Biochemist: The target is a Campylobacter protein with a phBC6A51-type homeodomain, possibly represented by just one domain: MTNAEIAKKLKIAEKTIYNWRKNRKELFEILELGIKIQESQKNIEYVNNTYKELINLYKKLNEKEQEYYITDIKARILKKEIDK

The starting design is a 93-residue minibinder: SKEDKVIKQFEQKGKNLINIVKKFKKQNPSEEEKEKFLPKAISILFSYFVKALAQLQKIADDDDDDDEKVNKFIDKLLEAYYKQVIKIIIILS

The predicted pose of the binder on its target:
Amino acid sequence: MTNAEIAKKLKIAEKTIYNWRKNRKELFEILELGIKIQESQKNIEYVNNTYKELINLYKKLNEKEQEYYITDIKARILKKEIDK
Amino acid sequence: SKEDKVIKQFEQKGKNLINIVKKFKKQNPSEEEKEKFLPKAISILFSYFVKALAQLQKIADDDDDDDEKVNKFIDKLLEAYYKQVIKIIIILS
Repeated sequence: MTNAEIAKKLKIAEKTIYNWRKNRKELFEILELGIKIQESQKNIEYVNNTYKELINLYKKLNEKEQEYYITDIKARILKKEIDK
Repeated sequence: SKEDKVIKQFEQKGKNLINIVKKFKKQNPSEEEKEKFLPKAISILFSYFVKALAQLQKIADDDDDDDEKVNKFIDKLLEAYYKQVIKIIIILS
């Protein structure tokens, strides 16, 4: 998606979207993902595939571990990838 | 601070949404019902997130804050968003 398209959808200045694309890649990717989720029923499949790995790992842990570790591990991995 | 208030409002809206997700799960929904509900719940949370994000950026623009200050608050908001997204997924799994 272009910066102008994202700016229009989110009602955020295009200059801000440009800065985030360049300097805050994690944030920018989350914004693109969220827009895709909002836009169609075909995104049910996209959402399920995106989180499929987390769900599979969740099922392998006991109940305490499931809530605790998968939540923190996945969020930390995504944050670490963007901070590169 | 104005920014902490924005983040707390987001966290409260997300908490309210998570309570709705918990009530839905208690009704023993089918896998098909969960698959349809998940993107709707995340879409609502994303709308809360975008509104809070825009508010943080507006505060920074109005106050002429440097990028380091606003990015600190955006990082806090982003962590709250991650946590709530993953919690919704785990509840519905």

How does it sit?

Structural biologist: Every structure and binding effect here is predicted from modelled interfaces, not measured. On the binder's second helix, Phe46, Phe49, Val50 and Leu53 cover a hydrophobic target surface that includes Leu10, Trp20, Leu27 and Leu31, while Ser43 and Ser47 hydrogen-bond to target Gln38. The third helix meets the target's Arg24, Ile30, Ile55 and Tyr58. I'll call the best design so far the parent.

Biochemist: Would Lys36→Gln + Gln57→Asp make the binder better?

Structural biologist: Probably not; it looks worse. In the parent, Lys36 grazes target Ile44, and Gln57 rests on target Thr16 and Trp20. The variant has no reliable pose, so the cause is unclear.

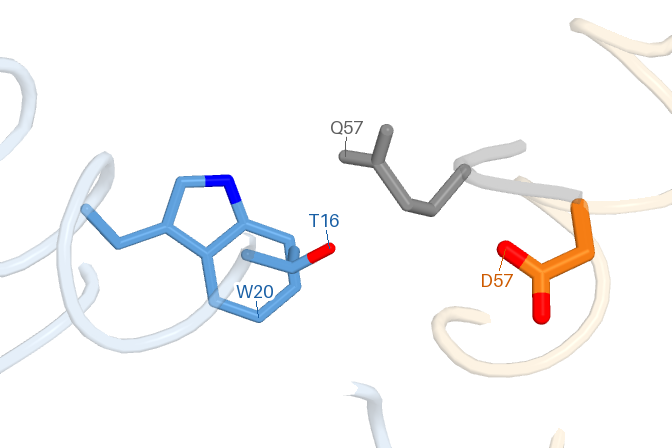
Gln57→Asp by target Thr16 and Trp20, with the old side chain gray, the new one orange and target residues blue. The close-ups each come from a single predicted structure, whose polar contacts are dashed; the text goes by what most predictions agree on, which may be fewer bonds.

Biochemist: Might the Asn71→Asp + Tyr82→Lys variant be expected to bind more poorly?

Structural biologist: No; it should bind better, and it becomes the parent. Asp71 turns a hydrogen bond with target Arg24 into a salt bridge. Lys82 keeps the tyrosine's contact with target Ile30 and adds a salt bridge to Glu26. Binder Ile74 also settles against that arginine. Matching charges plausibly helps, though neither mutation is isolated.

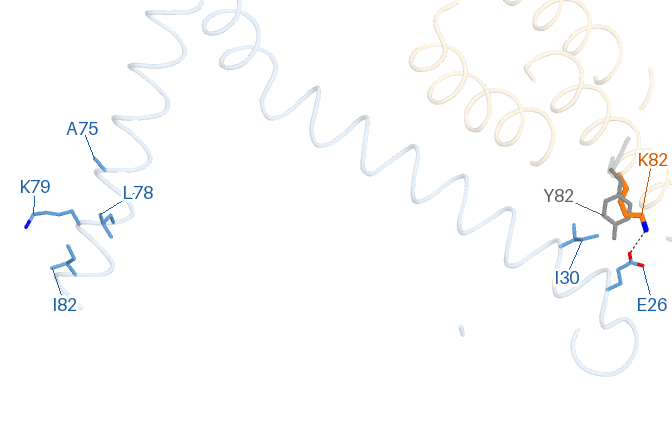
Tyr82→Lys near target Glu26 and Ile30.

Biochemist: Does Pro39→Asp + Ile42→Phe compromise binding relative to that parent?

Structural biologist: Yes, in the prediction it does. Asp39, like the proline, only brushes target Ile37 and Gln41, and Phe42 keeps the contact with Ile37. Binder Leu78 loses target Glu26 and Ile30, so the cost may lie away from the mutations.

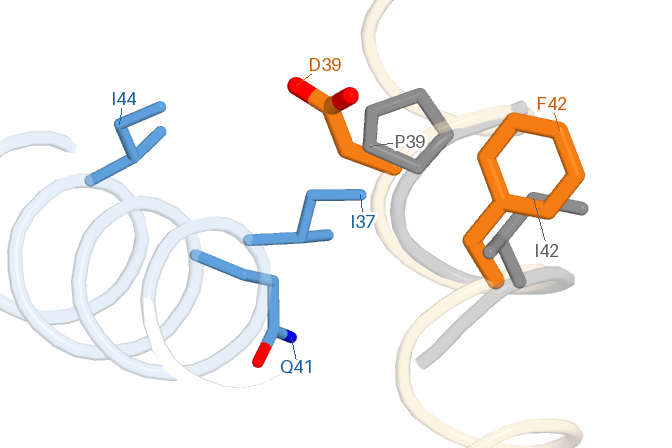
Pro39→Asp + Ile42→Phe beside target Ile37, Gln41 and Ile44.

Biochemist: Can you tell me whether Leu53→Asn + Asp75→Asn + Lys82→Asn damages the interface?

Structural biologist: Yes, binding likely suffers badly, and no dependable pose emerges. Leu53 sits against the target's Trp20, Leu27 and Leu31, while Asp75 and Lys82 pair with its Arg24 and Glu26. The asparagines remove both charges and put a polar group on a greasy surface; any of these could hurt.

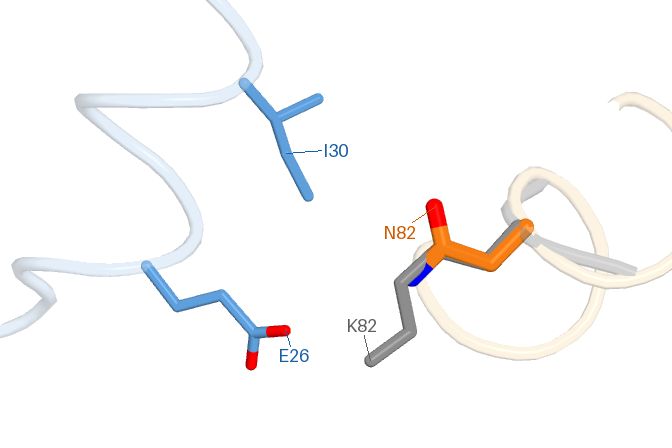
Lys82→Asn overlaid on the parent's pose, by target Glu26 and Ile30.

Biochemist: I'm curious whether Ser47→His + Gln57→Ala leaves the target bound more firmly.

Structural biologist: No, about as firmly, by prediction, so the parent stays. His47 loses the serine's hydrogen bond to target Gln38, and Ala57 touches target Trp20 instead of Thr16. New packing elsewhere, including binder Leu78 on target Leu27, may compensate.

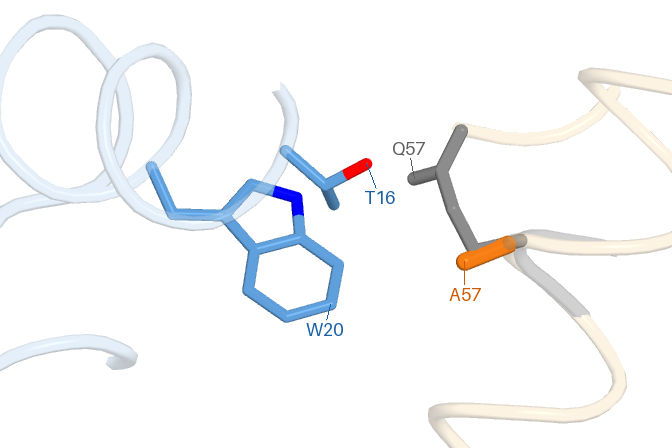
Gln57→Ala near target Thr16 and Trp20.

Biochemist: Is the Phe46→His + Leu53→Val variant predicted to bind more strongly?

Structural biologist: No, it appears to bind far more weakly, with no trustworthy pose. Phe46 nestles among the target's Leu10, Leu31, Gly34, Ile35 and Gln38. Histidine is more polar and valine is shorter than leucine, so both may cover the hydrophobic surface poorly.

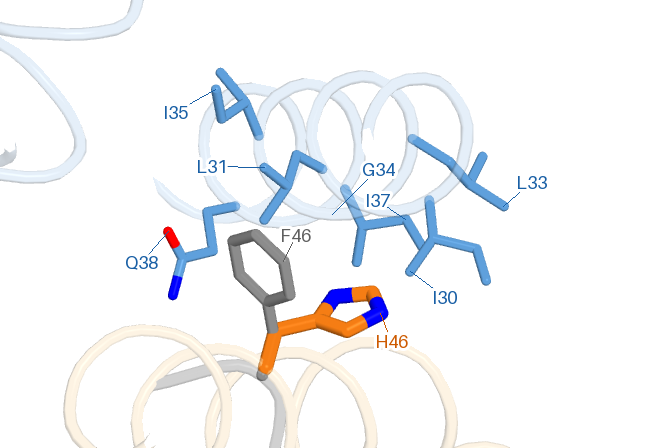
Phe46→His overlaid on the parent's pose, among target Leu31, Gly34, Ile35 and Gln38.

Biochemist: Would Pro39→Ala + Asp71→Glu improve the binder?

Structural biologist: Probably not; it looks unchanged. Ala39 rests on target Gln41, which the proline only skims. Glu71 keeps the salt bridge to target Arg24 and adds a backbone hydrogen bond, suggesting that either acid serves there.

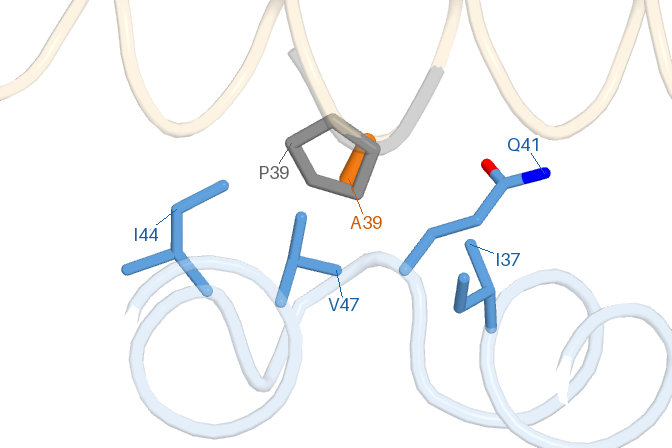
Pro39→Ala near target Ile37 and Gln41.

Biochemist: Should we expect poorer binding from Lys36→Phe + Leu53→Arg?

Structural biologist: Yes, much poorer binding is expected, and the pose is uncertain. Lys36 only grazes target Gln41, so I suspect the arginine, which brings a charge to the hydrophobic patch under Leu53. Still, Leu53 is never changed alone in these variants.

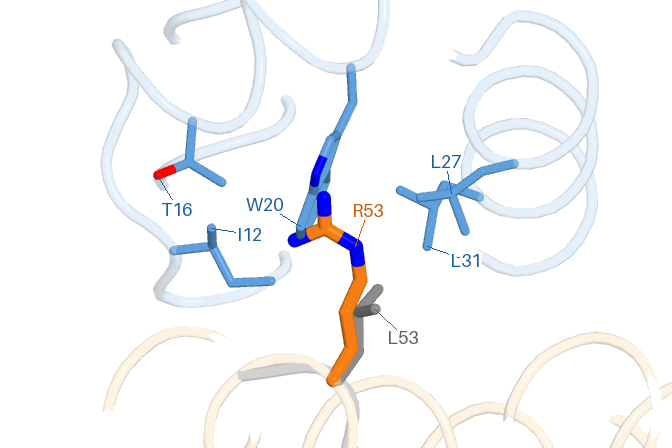
Leu53→Arg overlaid on the parent's pose, by target Trp20, Leu27 and Leu31.

Biochemist: Does Leu78→Ala + Lys82→Val compromise binding?

Structural biologist: Yes, severely, according to the model, which finds no convincing pose. Both original side chains lie on target Glu26 and Ile30. Shortening them probably uncovers that patch, and valine cannot form the salt bridge.

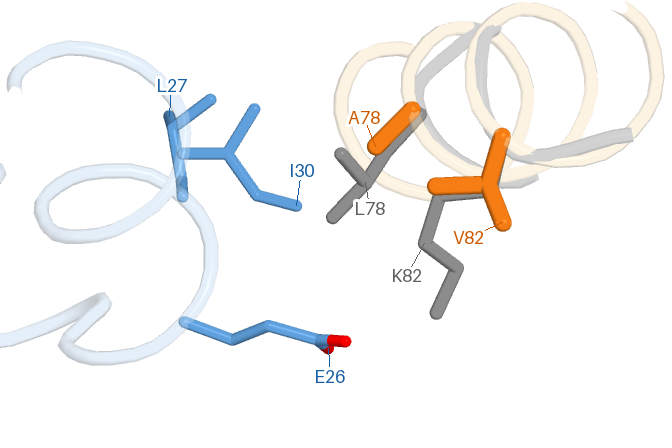
Leu78→Ala + Lys82→Val overlaid on the parent's pose, near target Glu26, Leu27 and Ile30.

Biochemist: Does Pro39→His + Ala54→Ser + Leu77→Ala damage the interface?

Structural biologist: No, it likely benefits binding, and this is the new parent. Where proline hardly makes contact, His39 hydrogen-bonds to the backbone of target Ile37 and packs against Ile37 and Val47. Ser54 loosens the alanine's contact with target Ile12, and position 77 has no steady partner either way. The binder shifts, with Leu78 gaining target Leu27 while Leu53 loses Leu27 and Leu31. His39 is a plausible contributor, but the three mutations come together.

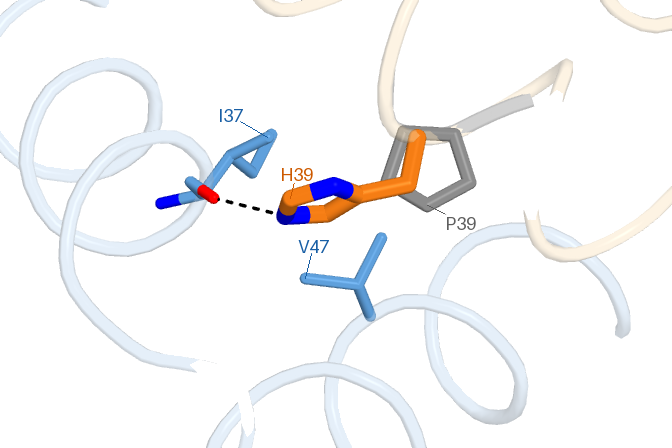
Pro39→His beside target Ile37 and Val47.

Biochemist: I wonder whether Asp71→Glu + Lys82→Asn holds the target more firmly.

Structural biologist: No, less firmly, the prediction says. Glu71 still pairs with target Arg24, but Asn82 gives up target Glu26 and Ile30 for a hydrogen bond to Tyr51. Since Glu71 is tolerated alongside Ala39, losing the lysine is the likelier cause.

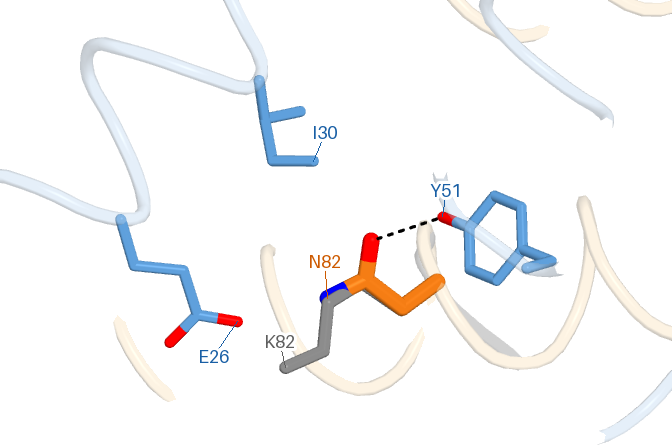
Lys82→Asn with target Glu26, Ile30 and Tyr51.

Biochemist: Is Leu38→Pro + Asp75→Asn predicted to strengthen binding?

Structural biologist: No, it appears to weaken it. Position 38 loses its packing on target Tyr51, position 75 loses its salt bridge to target Arg24, and the pose shifts. Proline may also strain the second helix.

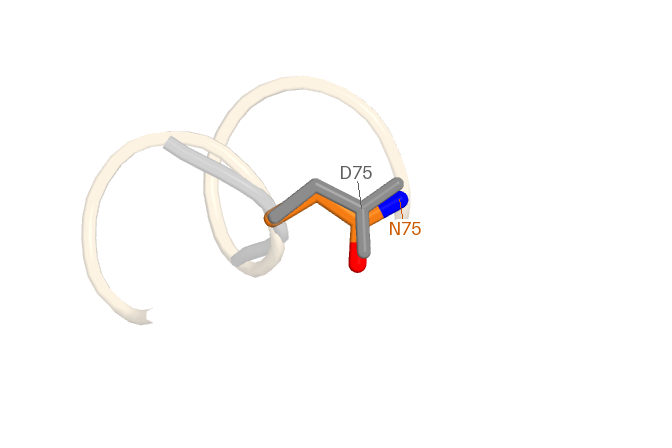
Asp75→Asn, with no target residue close enough to draw.

Biochemist: Would Leu38→Phe + Gln57→Leu + Ile74→Phe make it better?

Structural biologist: Probably not; it looks worse. Leu57 extends from target Thr16 to Ile12 and Trp20, and Phe74 touches Trp20 as well as Arg24. But Phe38 loses target Tyr51, and in the shifted pose binder His39 lets go of target Ile37. Added packing at one end may cost the fit at the other.

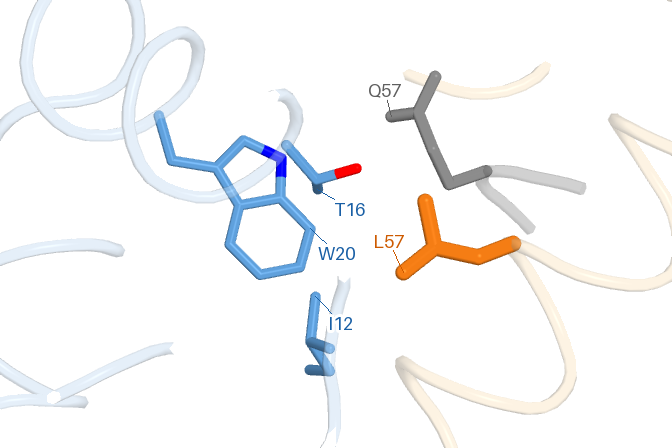
Gln57→Leu against target Ile12, Thr16 and Trp20.

Biochemist: Might Leu38→Asn + Val50→Leu bind more poorly?

Structural biologist: Yes, far poorer binding is expected. Asn38 loses target Tyr51, and Leu50 reaches target Lys9 as well as Leu10. The binder moves, taking Phe46 off target Leu10 and Phe49 off Leu31, so the larger residue at 50 may be pushing its neighbours away.

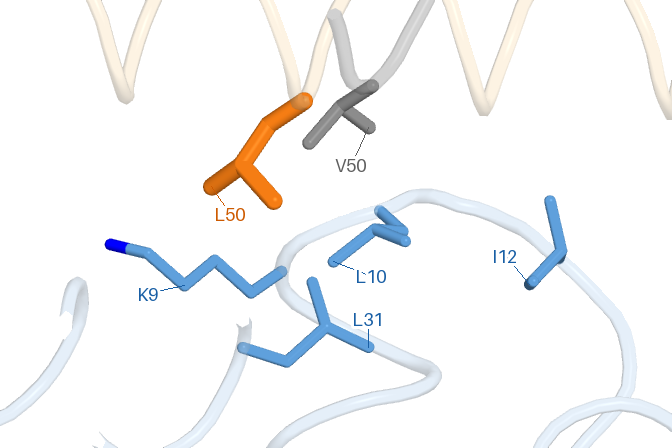
Val50→Leu near target Lys9 and Leu10.

Biochemist: Does Asp71→Leu + Asp75→Glu compromise binding?

Structural biologist: Yes, a large loss is predicted, with no settled pose. Both aspartates pair with target Arg24 in the parent. Leucine cannot, and the longer glutamate at 75 may misplace the remaining charge.

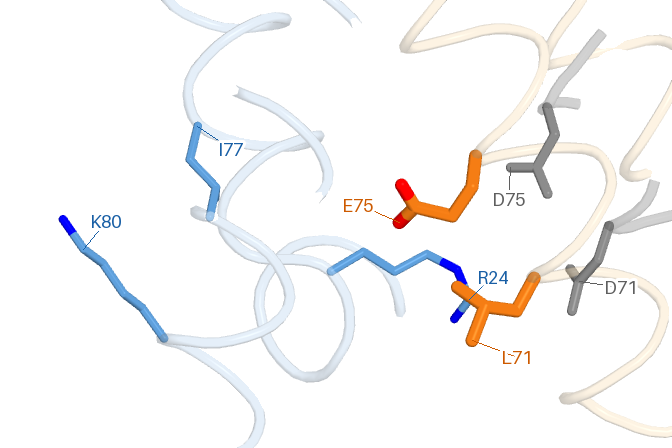
Asp71→Leu + Asp75→Glu overlaid around target Arg24.

Biochemist: Could you tell me whether Gln9→Lys + Gln57→Asp harms the interface?

Structural biologist: No, it likely benefits binding, and it becomes the parent. Asp57 keeps the packing on target Thr16 and adds a hydrogen bond, a natural match for a hydroxyl. Position 9, on the first helix, has no steady contact before or after. The pose shifts, and binder Ile89 leaves target Tyr51. Asp57 also appears in the weaker variant with Lys36→Gln, so any benefit seems to depend on context.

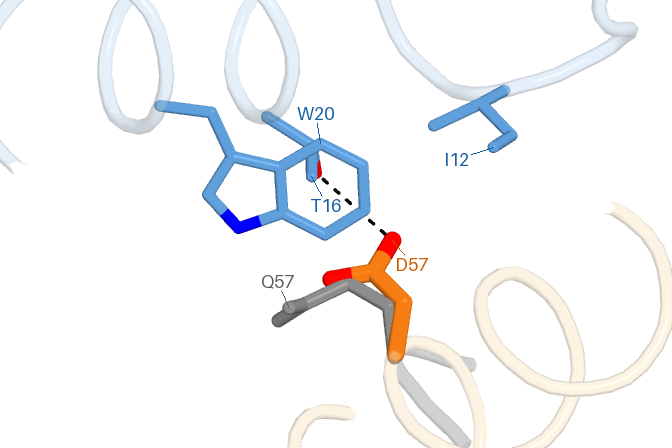
Gln57→Asp near target Ile12, Thr16 and Trp20.

Biochemist: I'm curious whether Ser47→Ile + Asp57→Glu gives a firmer hold.

Structural biologist: No, a far looser one is predicted. Ile47 loses the hydrogen bond to target Gln38, and binder Ser43 loses its own. Glu57 packs on target Thr16 and Trp20 without hydrogen-bonding. The combined loss may be what matters, since losing only Ser47's bond is tolerated in the His47 variant.

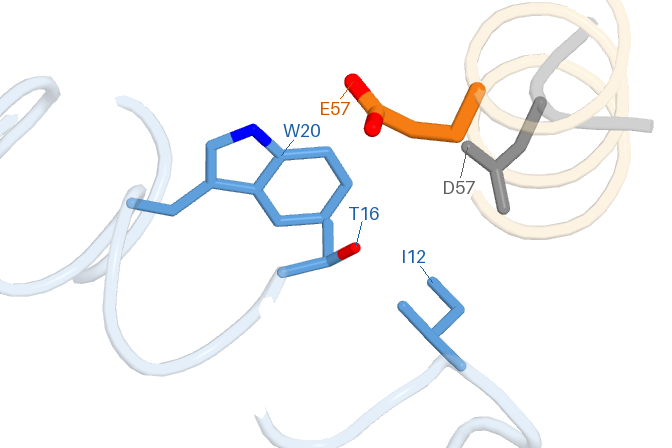
Asp57→Glu beside target Ile12, Thr16 and Trp20.

Biochemist: Which design is best overall?

Structural biologist: The one carrying Gln9→Lys + Pro39→His + Ala54→Ser + Gln57→Asp + Asn71→Asp + Leu77→Ala + Tyr82→Lys. It is predicted to bind far better than the start, with a confidently modelled interface: SKEDKVIKKFEQKGKNLINIVKKFKKQNPSEEEKEKFLHKAISILFSYFVKALSQLDKIADDDDDDDEKVDKFIDKALEAYKKQVIKIIIILS

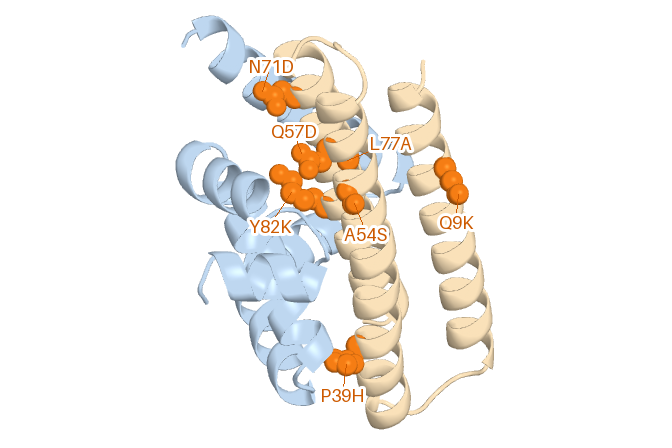
The whole final complex, with the target pale blue, the binder pale orange and the changed side chains as orange spheres.

Biochemist: So what does this target want from a binder?

Structural biologist: The predictions favor a hydrophobic centre of Phe46, Phe49, Val50, Leu53 and Leu78, over the target's Leu10, Trp20, Leu27, Ile30 and Leu31. Around it they favor matched charges: acids at 71 and 75 for target Arg24, and a lysine at 82, which both pairs with target Glu26 and covers Ile30. The best design also has hydrogen bonds from His39 to the target's Ile37 backbone, Ser43 and Ser47 to its Gln38, and Asp57 to its Thr16.

They argue against polar or smaller residues in the centre, extra bulk at 50, removing those charges, and replacing Leu38. Because the mutations come in groups, each preference is an inference.